Replacements in an antibody Fv modelled against a Clostridium conserved domain protein

The starting design was an antibody Fv modelled with loops from both chains resting on the helices and connecting loops of its target, a conserved domain protein from Clostridium (possibly one domain of it).

Target: MPNKKIKEEIAMSKRELLKLFQVSQEVGLPLSTIQKHVREGKLKAKKNGREYLVTRIDLNSYLGIESNEDALKKDLEIANLKNKVKTYEYQLKNIKNMINNLDNIIEM

Starting design: VH: QVQLQQSGPELEKPGASVKISCKASGYTYTFYSFNWVKQSHGKSLEWIGLITNSKGFASYNQKFRGKATLTVDKSSSTAYMDLLSLTSEDSAVYFCARTTPRSGAFAYWGSGTPVTVSS VL: DIELTQSPAIMSASPGEKVTMTCSASSSVNYIHWYQQKSGTSPKRWIYDTSNLASGVPGRFSGSGSGNSYSLTISSVEAEDDATYYCQQYNDEPITFGSGTKVEIK

Numbering is sequential along each chain. Heavy-chain Phe31, Leu50 and Phe57 lay against target Val27, Leu29, Lys42, Tyr62 and Leu63, while light-chain CDR-L3 followed target Leu29 to Lys36. All structures were computed, and binding changes reflect a model's assessment of each interface, not measurement. Each variant was made from, and compared with, the best design so far, the incumbent.

The first variant combined heavy-chain T99S with light-chain Y90N and N91Q. Thr99 had grazed target Gly28, Tyr90 had rested on target Leu29 and Pro30, and Asn91 had made a backbone hydrogen bond with target Leu31. The predicted effect was stronger binding, and this became the incumbent. Ser99 and Gln91 kept the old contacts, Asn90 touched only lightly, and heavy-chain Phe31 gained target Leu29. Smaller side chains at 90 and 99 may have let this target loop settle better, though no replacement was isolated.

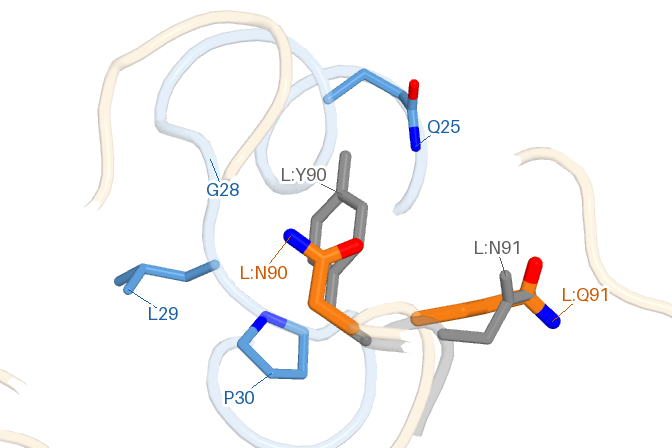
Light-chain Y90N and N91Q near target Gln25 and Gly28 to Pro30, with old side chains gray, new ones orange and target residues blue. Here and below, any dashes link polar atoms that lie close in one sampled model; the text counts only contacts that most of the models share.

Light-chain D92E and E93V came next. Asp92 had brushed target Pro30 and Ser32, while Glu93 had hydrogen-bonded to target Ser32 and Thr33 and formed a salt bridge with Lys36. All told, the variant was predicted to bind more weakly. Glu92 remained peripheral, and Val93 kept only the Pro30 contact and the backbone bond to Ser32. Heavy-chain Ser59 switched from target Lys36 to Thr33, so the lysine lost both partners, a plausible cause.

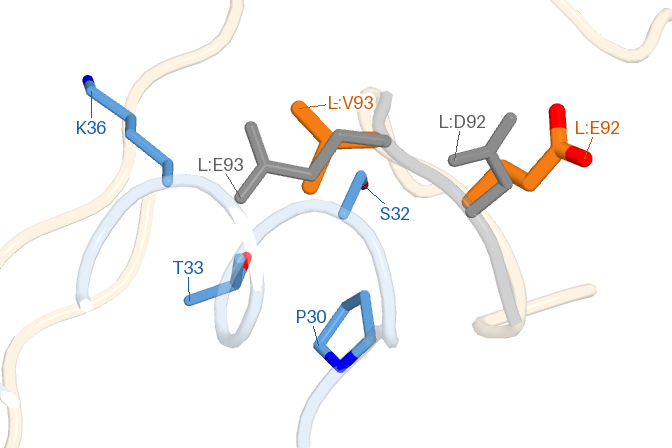
Light-chain E93V and D92E with target Pro30, Ser32, Thr33 and Lys36.

Heavy-chain F57E was paired with light-chain D92N. Phe57 had lain against target Lys42 and Tyr62, and Asp92 at the edge of the interface. With these replacements, the Fv was expected to bind far less avidly. The model could not place it reliably. Glutamate might seem suited to a lysine neighbor, but it probably could not replace a ring covering tyrosine and the lysine's hydrocarbon stem.

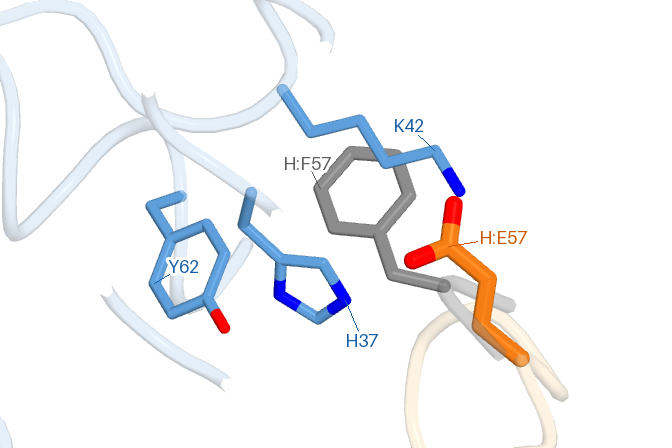
Heavy-chain F57E with target His37, Lys42 and Tyr62.

Heavy-chain T100I and P101V altered CDR-H3, where both old residues had skimmed target Val27 and Gly28, and Pro101 also Glu26. The computed effect was tighter binding, and the variant became the incumbent. Ile100 still touched lightly, but Val101 reached target Asp75 and Leu76, and heavy-chain Ser54 bonded to the target Gly64 backbone, although Phe31 lost Leu29. Exchanging a rigid proline for a branched hydrophobic residue may have helped the loop fit.

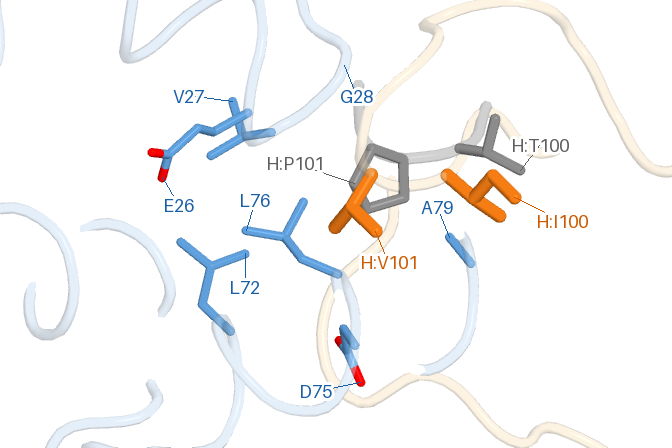
Heavy-chain P101V and T100I near target Glu26 to Gly28, Leu72, Asp75, Leu76 and Ala79, with the old binder overlaid on the new pose.

Heavy-chain Y29N, F57W and S59H replaced a tyrosine lying on target Asp75, Ile78 and Ala79, the ring on target Lys42 and Tyr62, and the serine bonded to target Lys36. Overall, this variant was predicted to bind much more weakly. The pose shifted and Asn29 made no lasting contact. Trp57 and His59 both engaged target His37, but the Ser59 bond to Lys36 and heavy-chain bonds to Asp75 disappeared. The larger rings may have displaced the Fv.

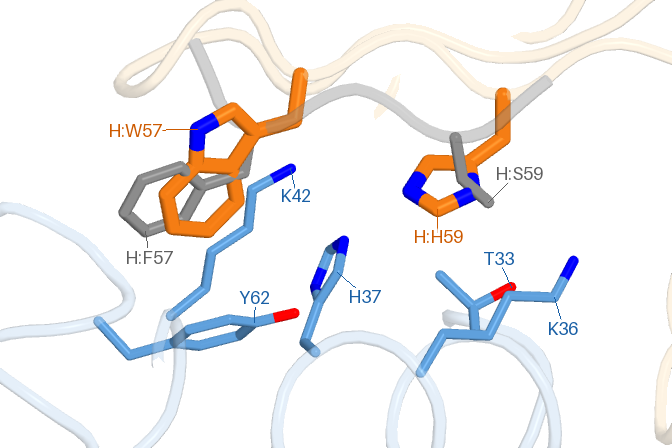
Heavy-chain F57W and S59H with target Thr33, Lys36, His37, Lys42 and Tyr62.

Heavy-chain Y27F accompanied light-chain S55N. Tyr27 had made no consistent contact, and Ser55 had only grazed target Lys86. With this pair, the Fv was expected to bind less avidly. Neither new residue engaged the target, and heavy-chain contacts with target Gly64, Glu66 and Ala71 lapsed, including a salt bridge from Lys55. Local chemistry did not explain these distant losses.

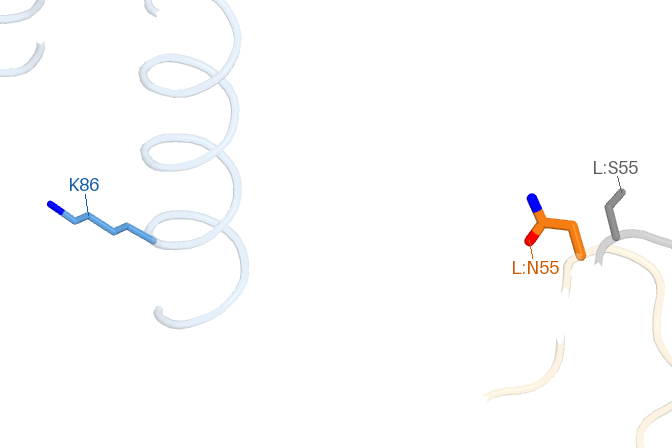
Light-chain S55N with target Lys86.

Heavy-chain Y29W, S59T and G104E were combined with light-chain S55T. The old residues had contacted, respectively, the target's Asp75 to Ala79 stretch, Lys36, and, faintly, Gly28 and Lys86. The predicted effect was much weaker binding. The Fv adopted a different pose, with Trp29 on target Gly28, Thr59 bonded to the backbone of target Gly64 and Glu66, and the other replacements out of contact. Added bulk may have disfavored the original arrangement.

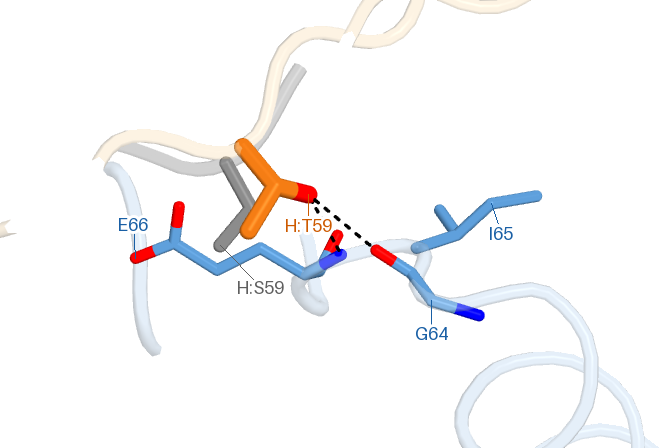
Heavy-chain S59T with target Gly64, Ile65 and Glu66, the old binder overlaid on the new pose.

Heavy-chain A58T was tried with three reversions, heavy-chain V101P and light-chain N90Y and Q91N. Ala58 and Gln91 had bonded through their backbones to target His37 and Leu31, Val101 had met target Asp75 and Leu76, and Asn90 had brushed target Pro30. On balance, the variant was predicted to bind more weakly. Thr58 kept its bond, Pro101 met target Leu72 and Tyr90 regained Leu29 and Pro30, but Asn91 lost the Leu31 bond. Renewed tyrosine packing apparently did not compensate.

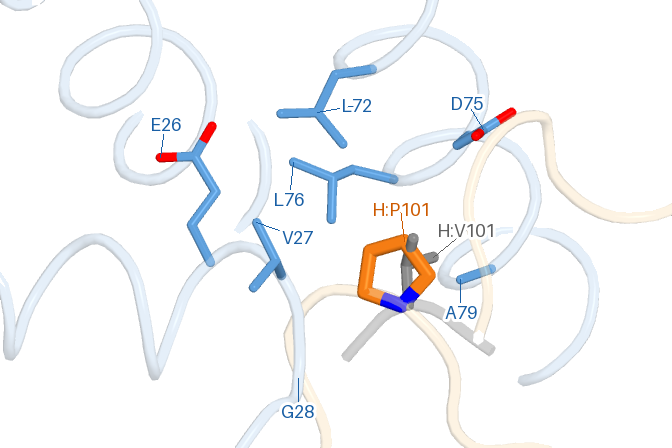
Heavy-chain V101P near target Glu26 to Gly28, Leu72, Asp75, Leu76 and Ala79.

Heavy-chain T28S, I100V and G104S came with light-chain S55M. Thr28 had hydrogen-bonded to target Lys82, Ile100 and Gly104 had lain loosely by target Gly28, and Ser55 by target Lys86. With these changes, the Fv was expected to bind less tightly. Ser28 lost its bond, as did heavy-chain Ser54 with target Gly64. Val100 and Ser104 stayed marginal, and Met55 merely skimmed target Val85 and Glu89, so nothing seemed to offset the losses.

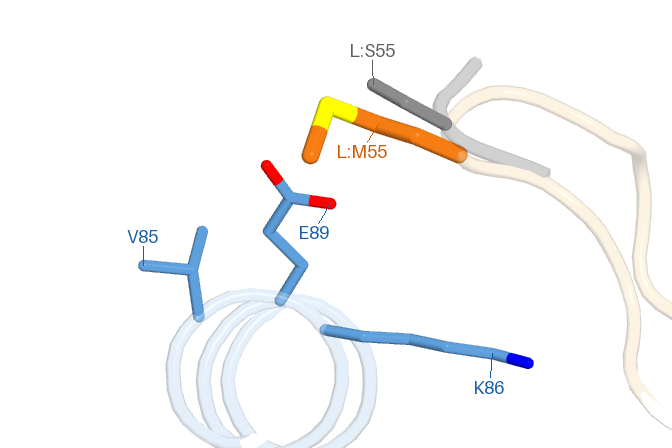
Light-chain S55M with target Val85, Lys86 and Glu89.

Heavy-chain S59G and light-chain Y48F each removed a hydroxyl, bonded to target Lys36 and Asn83 respectively. Predicted binding was neither stronger nor weaker, and the incumbent was retained. Gly59 stayed near Lys36, Phe48 rested against Asn83, and heavy-chain Leu50 moved from target Thr33 to Pro30. Neither hydroxyl appeared essential, perhaps because exposed hydrogen bonds compete with water.

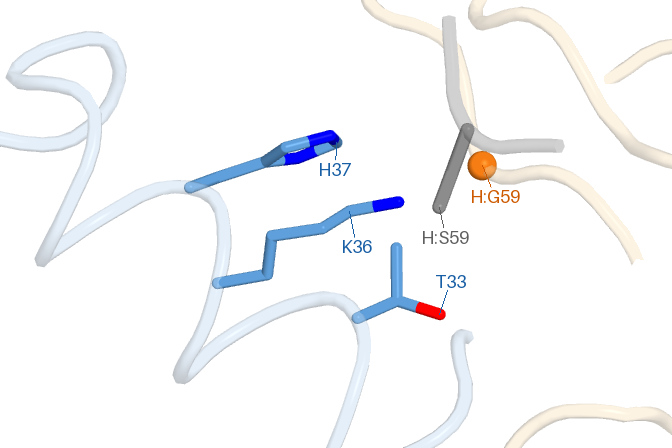
Heavy-chain S59G with target Thr33, Lys36 and His37.

Heavy-chain Y27L, Y32F and S33A were joined by light-chain Y48M. Tyr27 and Tyr32 had made no stable contact, Ser33 had grazed target Leu29, and Tyr48 had bonded to target Asn83. All told, the variant was predicted to bind more strongly, and it became the incumbent. Of the new residues only Ala33 touched the target, lightly at Leu29. Heavy-chain Val101 gained target Val27, while CDR-H1 lost contacts with target Ala71, Asp75 and Ile78. Less polar residues may have improved seating around Val27 and Leu29, but the contacts gave no clear explanation.

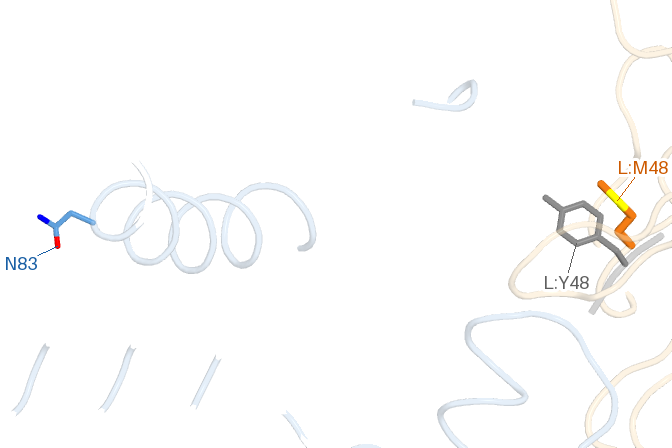
Light-chain Y48M with target Asn83.

Heavy-chain A58V and S59P replaced the residues bonded to target His37 and Lys36. With this pair, the Fv was expected to bind far less avidly. No dependable pose emerged. Proline removes a backbone amide hydrogen and restricts the chain, which, beside a branched valine, could have distorted the segment facing His37.

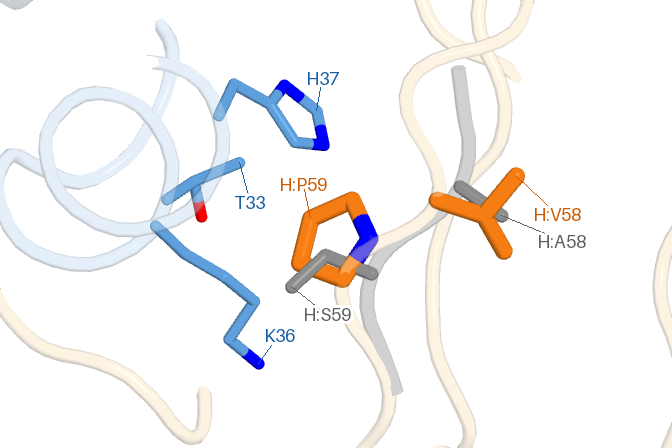
Heavy-chain S59P and A58V overlaid on the earlier pose, with target Thr33, Lys36 and His37.

Heavy-chain K55Y and S59Q were combined with light-chain Q91Y. Lys55 had bonded to the target Ser61 backbone and lain against Gly64, while Ser59 and Gln91 had bonded to target Lys36 and Leu31. The computed effect was a large loss of binding. The model settled on no convincing complex. Tyrosine lacks the flexible, charged tip with which lysine meets a backbone carbonyl, though crowding at the other positions was also possible.

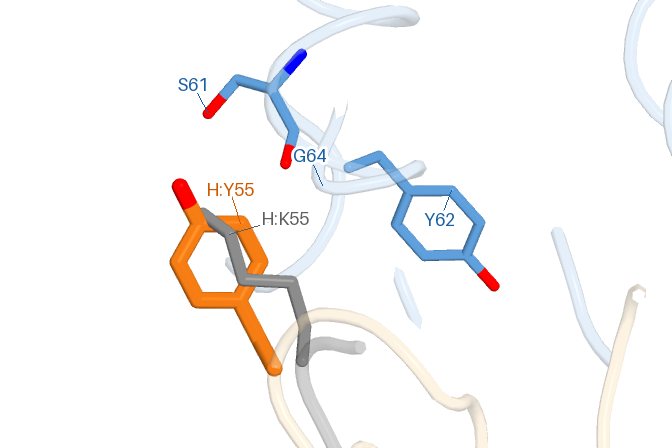
Heavy-chain K55Y overlaid on the earlier pose, with target Ser61, Tyr62 and Gly64.

Heavy-chain L50I, T52Y and S54E all fell in CDR-H2. Leu50 had rested on target Leu29 and Thr33, Thr52 had brushed target Leu29 and Tyr62, and Ser54 target Leu63 and Gly64. Taken together, the replacements were predicted to weaken binding greatly. The Fv's position became uncertain. A large ring and a charge may have been hard to accommodate against this mostly nonpolar surface.

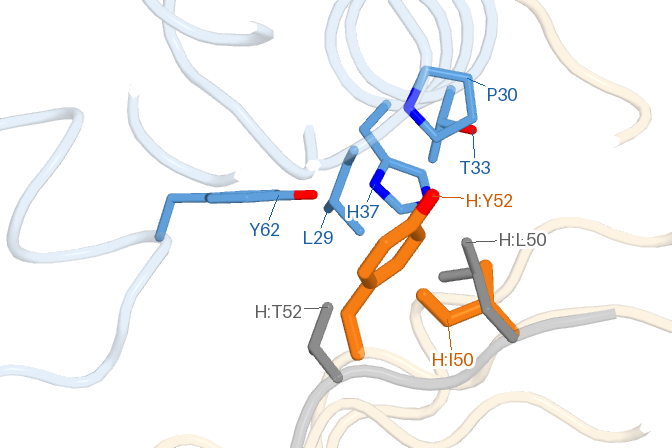
Heavy-chain L50I and T52Y overlaid on the earlier pose, with target Leu29, Pro30, Thr33, His37 and Tyr62.

Heavy-chain A58N and S59T again altered the partners of target His37 and Lys36. With these replacements, the Fv was expected to bind less avidly. Both hydrogen bonds survived, and Thr59 leaned on target Thr33 while heavy-chain Leu50 lost it. The extra methyl group may have competed with the leucine, although Asn58 could also have contributed.

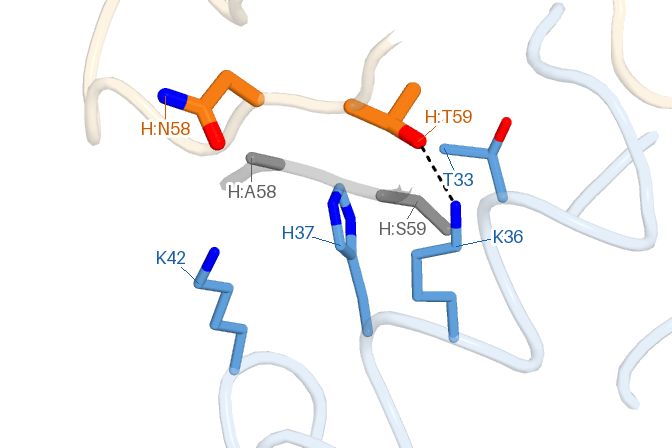
Heavy-chain S59T and A58N with target Thr33, Lys36, His37 and Lys42.

Heavy-chain L50F and F57Y accompanied light-chain N90E and E93F. Leu50 had covered target Leu29 and Thr33, Phe57 target Lys42 and Tyr62, and Asn90 had grazed target Pro30, while Glu93 had bonded to target Ser32, Thr33 and Lys36. The modelled effect was far weaker binding. No pose could be trusted. Loss of the salt bridge and added bulk near Leu29 were plausible but inseparable causes.

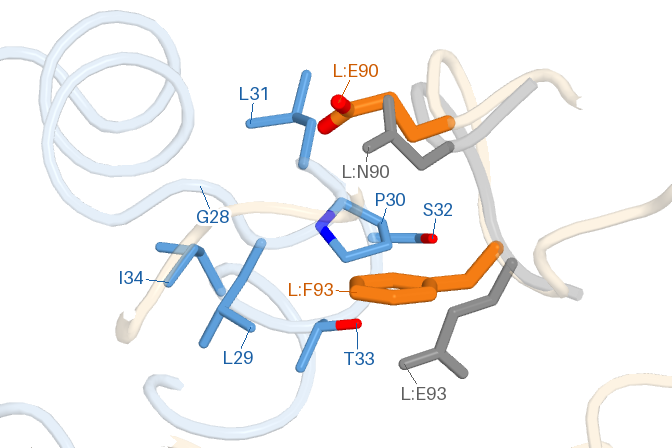
Light-chain E93F and N90E overlaid on the earlier pose, with target Gly28 to Ile34.

Heavy-chain F57L, R102K and G104S changed the ring on target Lys42 and Tyr62, an arginine sharing a backbone bond with target Glu26, and a glycine beside target Gly28. All told, the variant was predicted to bind much more weakly. Its placement was unreliable. Leucine preserves hydrophobicity but not a flat aromatic face, and losing glycine may have constrained CDR-H3.

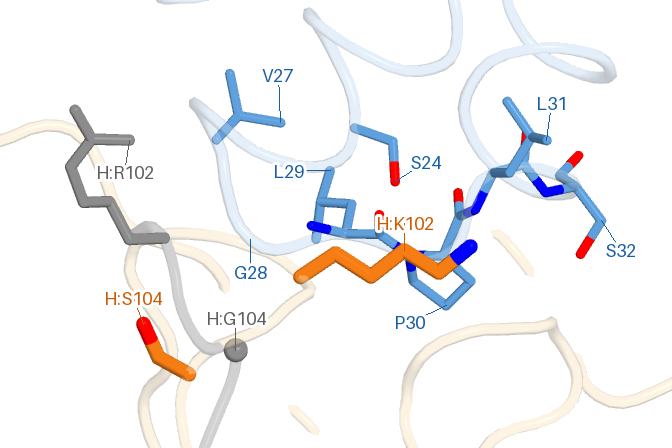
Heavy-chain R102K and G104S overlaid on the earlier pose, with target Ser24 and Val27 to Ser32.

Heavy-chain F31L, S59T and S99G were made together. Phe31 had lain on target Val27 and Leu63, Ser59 had bonded to target Lys36, and Ser99 had skimmed target Gly28 and Leu29. With this set, the Fv was expected to bind far less avidly. Leu31 and Gly99 fell out of contact, and heavy-chain Phe32 took over Val27 and Leu63. Thr59 kept its bond, but heavy-chain Leu50 lost target Thr33 and Ala58 lost His37, suggesting that the substitute ring seated the Fv less well.

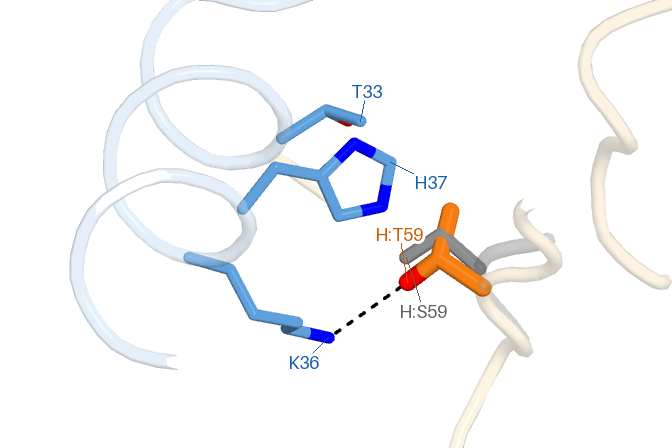
Heavy-chain S59T with target Thr33, Lys36 and His37, the old binder overlaid on the new pose.

The best design carried heavy-chain Y27L, Y32F, S33A, T99S, T100I and P101V with light-chain Y48M, Y90N and N91Q. It was predicted to bind far more strongly than the start, with moderate confidence in its interface.

Final design: VH: QVQLQQSGPELEKPGASVKISCKASGLTYTFFAFNWVKQSHGKSLEWIGLITNSKGFASYNQKFRGKATLTVDKSSSTAYMDLLSLTSEDSAVYFCARSIVRSGAFAYWGSGTPVTVSS VL: DIELTQSPAIMSASPGEKVTMTCSASSSVNYIHWYQQKSGTSPKRWIMDTSNLASGVPGRFSGSGSGNSYSLTISSVEAEDDATYYCQQNQDEPITFGSGTKVEIK

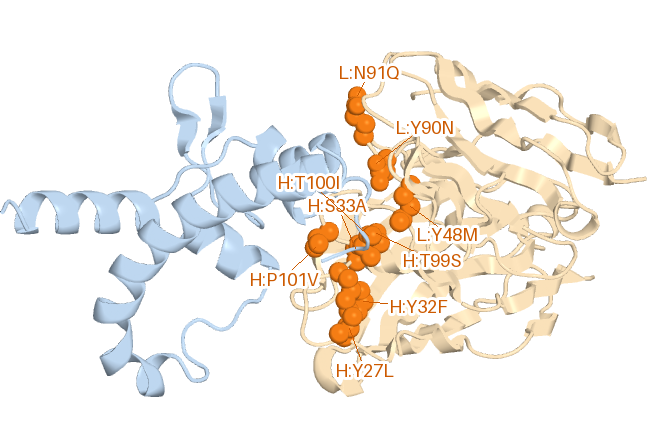
The final complex, with the target pale blue, the binder pale orange and side chains differing from the start as orange spheres.

Because replacements always came in groups, preferences at single positions remain inferences. The predictions favored nonpolar cover for target Val27, Leu29, Pro30, Tyr62 and Leu63, supplied by heavy-chain Phe31, Leu50, Phe57 and Val101 and light-chain Ile95. Every variant replacing heavy-chain Phe57 fared far worse, even with another aromatic residue. Among polar contacts, the predictions favored acidic light-chain Glu93 facing target Thr33 and Lys36, and heavy-chain Lys55 at the target Ser61 backbone. They also retained backbone bonds from heavy-chain Ala58 and Arg102 and light-chain Gln91 to target His37, Glu26 and Leu31.

Small residues were favored at heavy-chain positions 58, 59 and 104, with serine or glycine tolerated at 59. Several contacts with the target's Ala71 to Asn83 stretch appeared dispensable. The predictions argued against crowding CDR-H2, removing the acid opposite target Lys36, or trading the heavy-chain phenylalanines at 31 and 57 for leucine.